User: The target is an HTH arsR-type domain-containing protein from a Thermoprotei archaeon.

Target sequence: MPEKILSVTEALRNPRRRLIVSYLIERLEVPFSKLARELNMSAGTLYNHLAILLRVGLINMYRKRGRVFVRINEELLINKRVNKCVSSV

Starting minibinder: SEAEVREVIRRGGSLMAVQAVVVRMLRAGMTPEETVATVQRVAREEGDPEIERKMTMENNPYVFALFQ

This is the structural model for those sequences.
Amino acid sequence: MPEKILSVTEALRNPRRRLIVSYLIERLEVPFSKLARELNMSAGTLYNHLAILLRVGLINMYRKRGRVFVRINEELLINKRVNKCVSSV
Amino acid sequence: SEAEVREVIRRGGSLMAVQAVVVRMLRAGMTPEETVATVQRVAREEGDPEIERKMTMENNPYVFALFQ
Repeated sequence: MPEKILSVTEALRNPRRRLIVSYLIERLEVPFSKLARELNMSAGTLYNHLAILLRVGLINMYRKRGRVFVRINEELLINKRVNKCVSSV
Repeated sequence: SEAEVREVIRRGGSLMAVQAVVVRMLRAGMTPEETVATVQRVAREEGDPEIERKMTMENNPYVFALFQ
């Protein structure tokens, strides 16, 4: 059962989710099966963590040619104040 | 490593590409402060004012949170 997590900060409190995210920052896009193998996680455990990361927007998941891929969401890794937008909006 | 930061910046790499190197530096045990200082210095040396300005803990909160 995934935790009730509403924010990126909360999602990153778990060290396994931090490991997943750090791996994806280095690789950008990885097949699900490779990610599970490289991080020594069962498919079920990995999926539960990815569901949380997907919900908070840190990653995207999609299918290409019958394979599931996991990709880092670059937009969230860059400070949204880059354009000096008014934070009041 | 500093050499990796320099190579990424020289080839015109994005902040995201620099963040990948930051992850490796933090994993290797560099403090956030040392990491920021190193990247900013190299960016200045290579003439990349955008990377120098953007590489702060405030602008990259999630990358630096990965190793807390």

All structures and binding outcomes here are predictions, with no experimental measurements behind them. What does L66Y do?

Expert: Computed binding goes down sharply. In helix 5 of the binder, Leu66 nestles among the target's Leu12, Arg18, Val21 and Ser22, and its backbone hydrogen-bonds to Arg18. With tyrosine there is no reliable bound structure, perhaps because the ring is too bulky for that space.

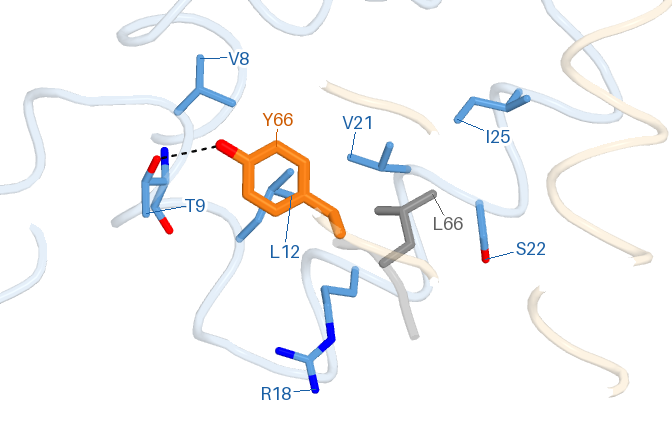
L66Y near the target's Leu12, Arg18, Val21 and Ser22, with the old side chain gray, the new one orange and target residues blue. Dashes in these pictures mark polar contacts in a single prediction; the description keeps to bonds found in a majority of the models.

User: What about F67L?

Expert: This mutant is expected to be a much weaker binder. Phe67, in the binder's tail, only grazes the target's Ser22, yet leucine leaves the docking uncertain. So light a contact does not explain the loss.

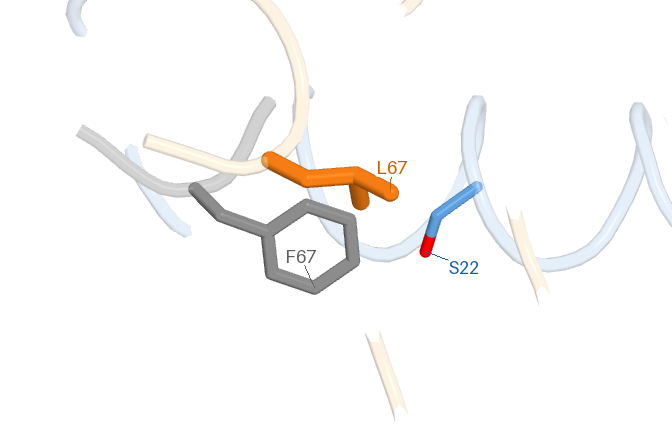
F67L beside the target's Ser22.

User: And A20E?

Expert: Computed binding falls a long way, and no dependable complex emerges. Ala20, in binder helix 2, just brushes the target's Ile25 and Glu26. Glutamate may crowd them, and would put like charges close together.

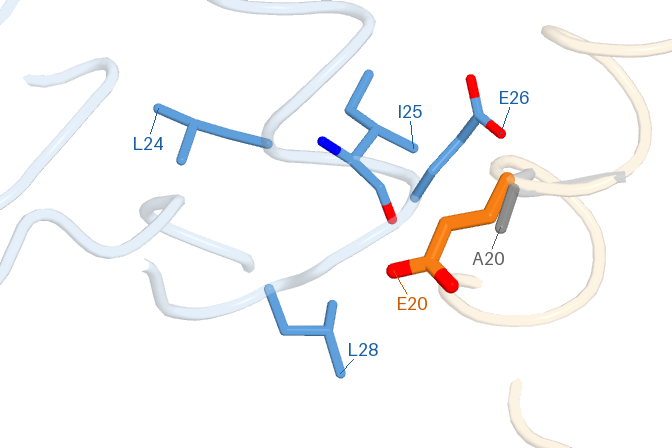
A20E laid onto the incumbent's pose, near the target's Ile25 and Glu26.

User: How does L66N fare?

Expert: It is predicted to bind far more weakly, with no settled placement. Asparagine is near leucine in size but polar, a poor partner for the target's Leu12 and Val21. Together with tyrosine, it suggests that both shape and nonpolar character matter.

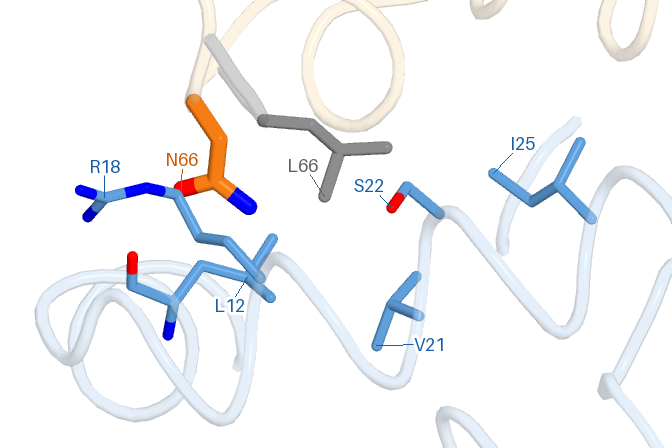
L66N laid onto the incumbent's pose, among the target's Leu12, Arg18, Val21 and Ser22.

User: What happens with F67H?

Expert: Computed binding drops steeply, and the binder's position becomes unclear. Histidine keeps an aromatic ring where Phe67 skims the target's Ser22, but a smaller, polar one is apparently no substitute.

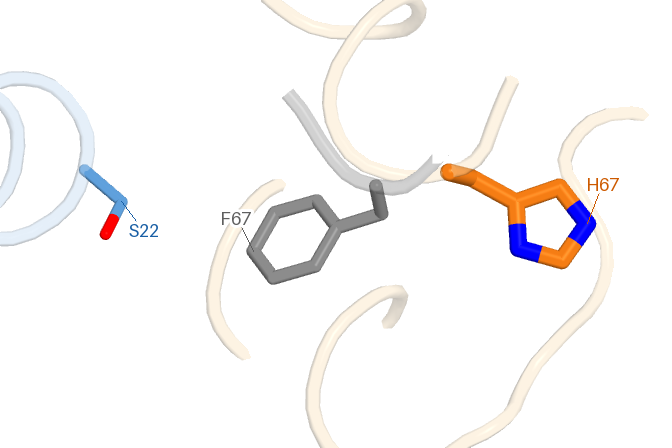
F67H laid onto the incumbent's pose, by the target's Ser22.

User: And R27L?

Expert: A much weaker binder is expected. From binder helix 2, Arg27 hydrogen-bonds to the target's Ser22 and forms a salt bridge with its Glu26. Leucine can do neither, which probably explains why no credible complex forms.

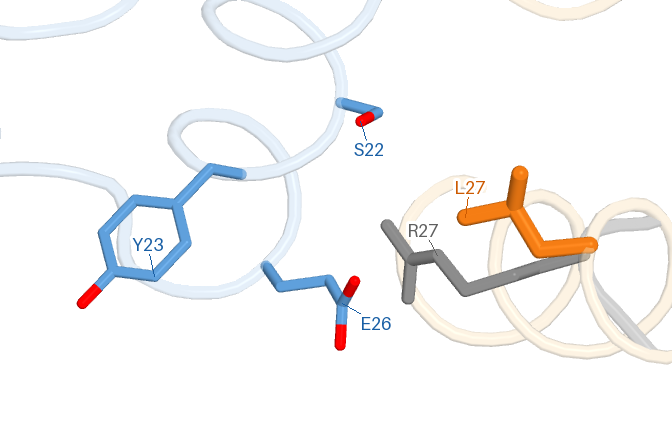
R27L laid onto the incumbent's pose, near the target's Ser22, Tyr23 and Glu26.

User: What does E58I do?

Expert: It sends computed binding far down and leaves the docking unresolved. Glu58, in a binder loop, hydrogen-bonds to the target's Asn79 through its backbone. Isoleucine has the same backbone atoms, so the effect may be indirect, with its branched side chain disfavoring the loop's shape.

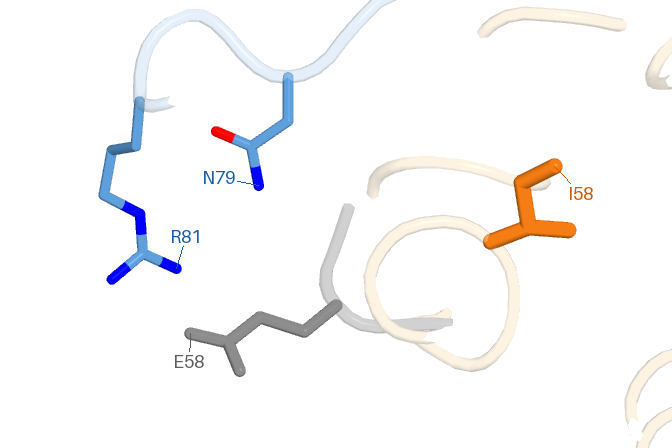
E58I laid onto the incumbent's pose, near the target's Asn79 and Arg81.

User: How about A20L?

Expert: Computed binding again goes down heavily, with no trustworthy bound arrangement. Uncharged leucine fares like glutamate, which points to a shortage of room between the binder's Ala20 and the target's Ile25 and Glu26.

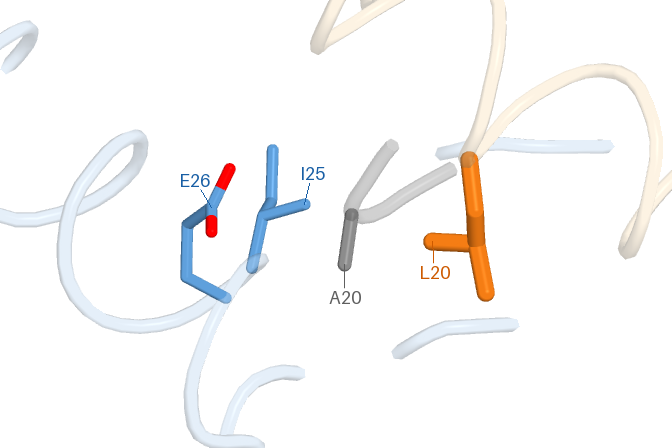
A20L beside the target's Ile25 and Glu26.

User: And F67W?

Expert: This is expected to be a far weaker binder, and it cannot be placed reliably. A larger ring does no better than a smaller one. Phe67 may help shape the binder itself, beyond its light touch on the target's Ser22.

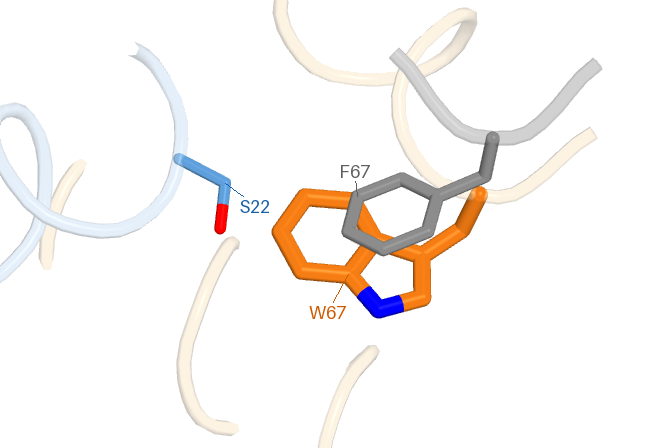
F67W next to the target's Ser22.

User: What about Q19V?

Expert: Computed binding goes up, and this mutant becomes the incumbent. Gln19, in binder helix 2, hydrogen-bonds to the backbone of the target's Leu77. Valine gives that up and rests lightly against the target's Ile25, Leu77 and Ile78. The binder's Val63 also gains contact with Leu77, while its Met16 leaves the target's Ile72. A compact nonpolar residue seems to suit this greasy patch better than an amide.

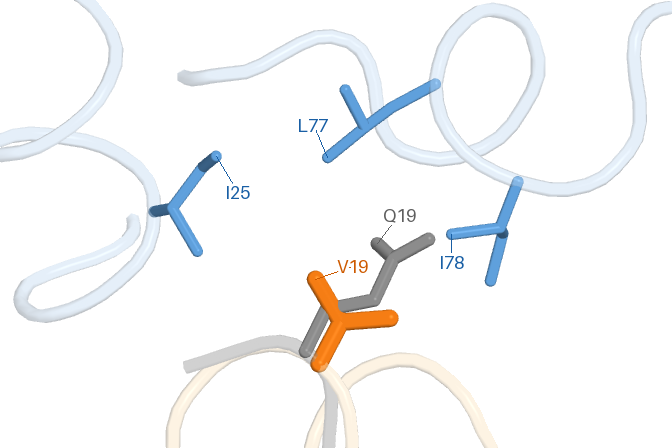
Q19V among the target's Ile25, Leu77 and Ile78.

User: How does A65Y compare?

Expert: It is expected to be a weaker binder than the incumbent, so it is dropped. Ala65, in binder helix 5, scarcely reaches the target's Arg18. Tyrosine extends to the target's Thr9 and Leu12, but the binder's Pro61 loses contact with the target's Lys80. The rigid ring may nudge the binder out of place.

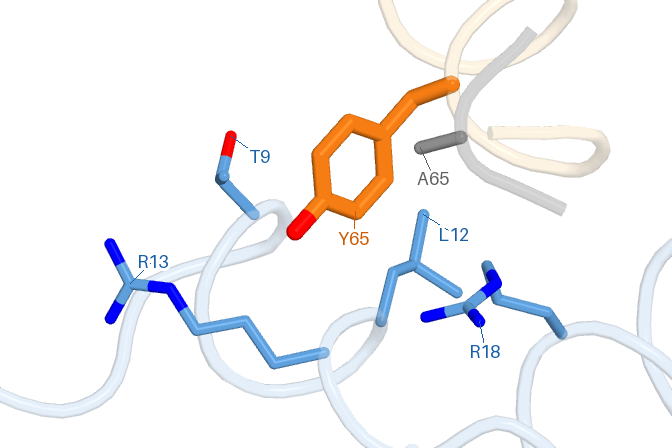
A65Y near the target's Thr9, Leu12, Arg13 and Arg18.

User: And A65M?

Expert: Computed binding rises, so the new incumbent is Q19V+A65M. Methionine reaches the same Thr9 and Leu12 on the target as tyrosine, with no contact lost elsewhere. Its flexible chain presumably adapts to the surface where a ring cannot.

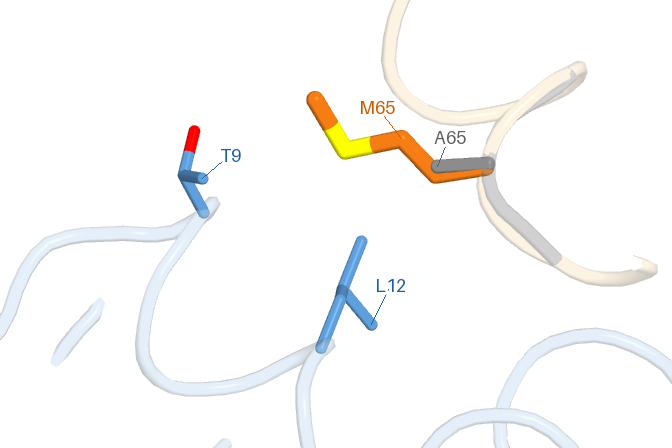
A65M against the target's Thr9 and Leu12.

User: What does F67S do?

Expert: The prediction is a much weaker binder with no well-defined docking. In the incumbent, Phe67 lies against the target's Ser22, and serine removes the ring altogether. The position seems specific for phenylalanine, though this contact alone does not show why.

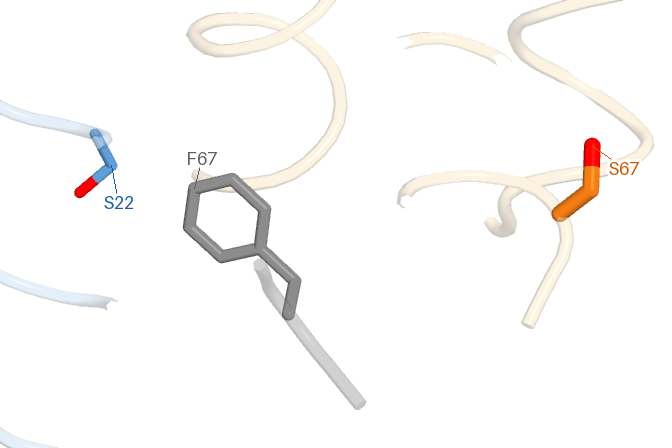
F67S laid onto the incumbent's pose, beside the target's Ser22.

User: How about R24Q?

Expert: Computed binding is essentially unchanged, and the incumbent stays. Arg24, in binder helix 2, leans on the target's Glu26 and forms a salt bridge with it. Glutamine keeps the contact and offers a hydrogen bond instead, so the charge appears dispensable here.

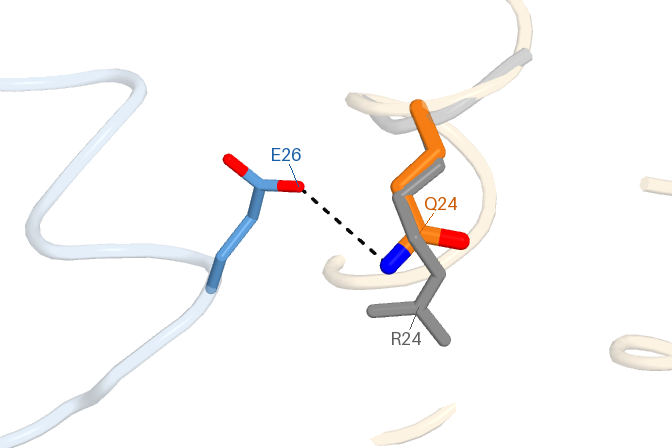
R24Q beside the target's Glu26.

User: And N60A?

Expert: A stronger binder is expected, and the change joins the incumbent. Asn60, in a binder loop, has no lasting target contact, whereas alanine sits against the target's Ile78. The binder's Val19 also settles onto Ile78 as its Met16 leaves that residue. Meanwhile, the binder's Leu15 meets the target's Lys80, and its Lys54 hydrogen-bonds to the Lys80 backbone. Removing the amide probably lets this region close in.

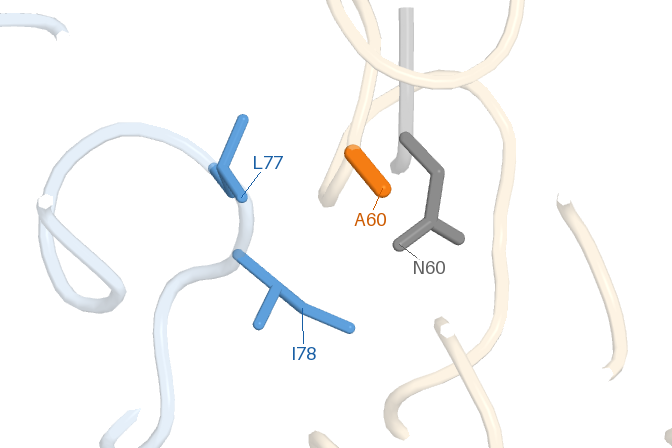
N60A near the target's Leu77 and Ile78.

User: What happens with E7R?

Expert: Computed binding holds about level, so the change is not kept. Neither glutamate nor arginine at this spot in binder helix 1 engages the target steadily, which likely explains why reversing the charge matters little.

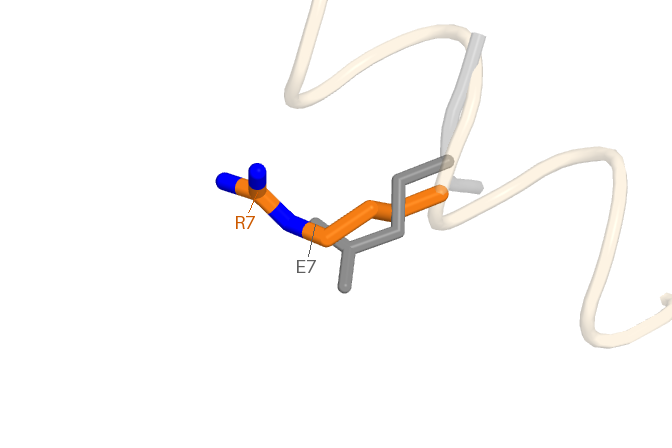
E7R, with no target residue close enough to draw.

User: And V23L?

Expert: Computed binding goes down by a wide margin. Val23, in binder helix 2, fits against the target's Ser22, Ile25 and Glu26. Leucine keeps the first two but loses Glu26, and the binder's Leu66 and Phe67 both come away from Ser22. The longer side chain probably props the surfaces apart.

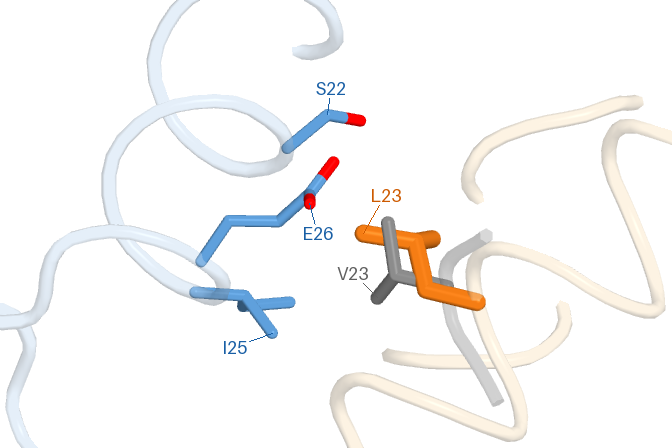
V23L by the target's Ser22, Ile25 and Glu26.

User: Which design is best overall?

Expert: Q19V+A65M+N60A, which is expected to be a far stronger binder than the start and has a confidently predicted interface.

Its sequence: SEAEVREVIRRGGSLMAVVAVVVRMLRAGMTPEETVATVQRVAREEGDPEIERKMTMENAPYVFMLFQ

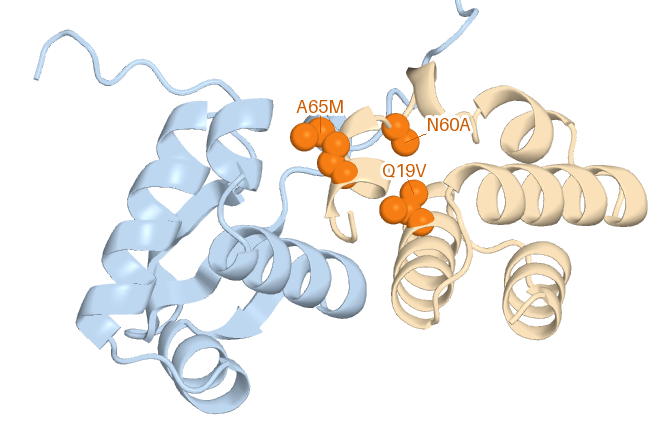
The final complex, with the target pale blue, the binder pale orange and the side chains that differ from the start as orange spheres.

User: What does this target want from a binder?

Expert: The predictions favor closely fitted nonpolar side chains on two patches. At the target's Leu77 and Ile78, they favor compact Val19 and Ala60 on the binder over amides, alongside its Leu15, Met16, Met55 and Val63. Along the target's surface from Val8 to Ser22, the binder uses Tyr62, flexible Met65, and Leu66 and Phe67, where every replacement tried sharply lowers computed binding.

Polar contacts flank these patches. The target's Glu26 pairs with the binder's Arg27 and Arg24, and glutamine serves about equally at 24. The binder's Arg53, Lys54 and Asn59 hydrogen-bond to the target's backbone between Asn79 and Val82, though no mutant tests them.

On the binder, the predictions argue against enlarging Ala20 or Val23, placing tyrosine at 65 or 66, making 66 polar, or trading Arg27 or Glu58 for a branched hydrophobic residue.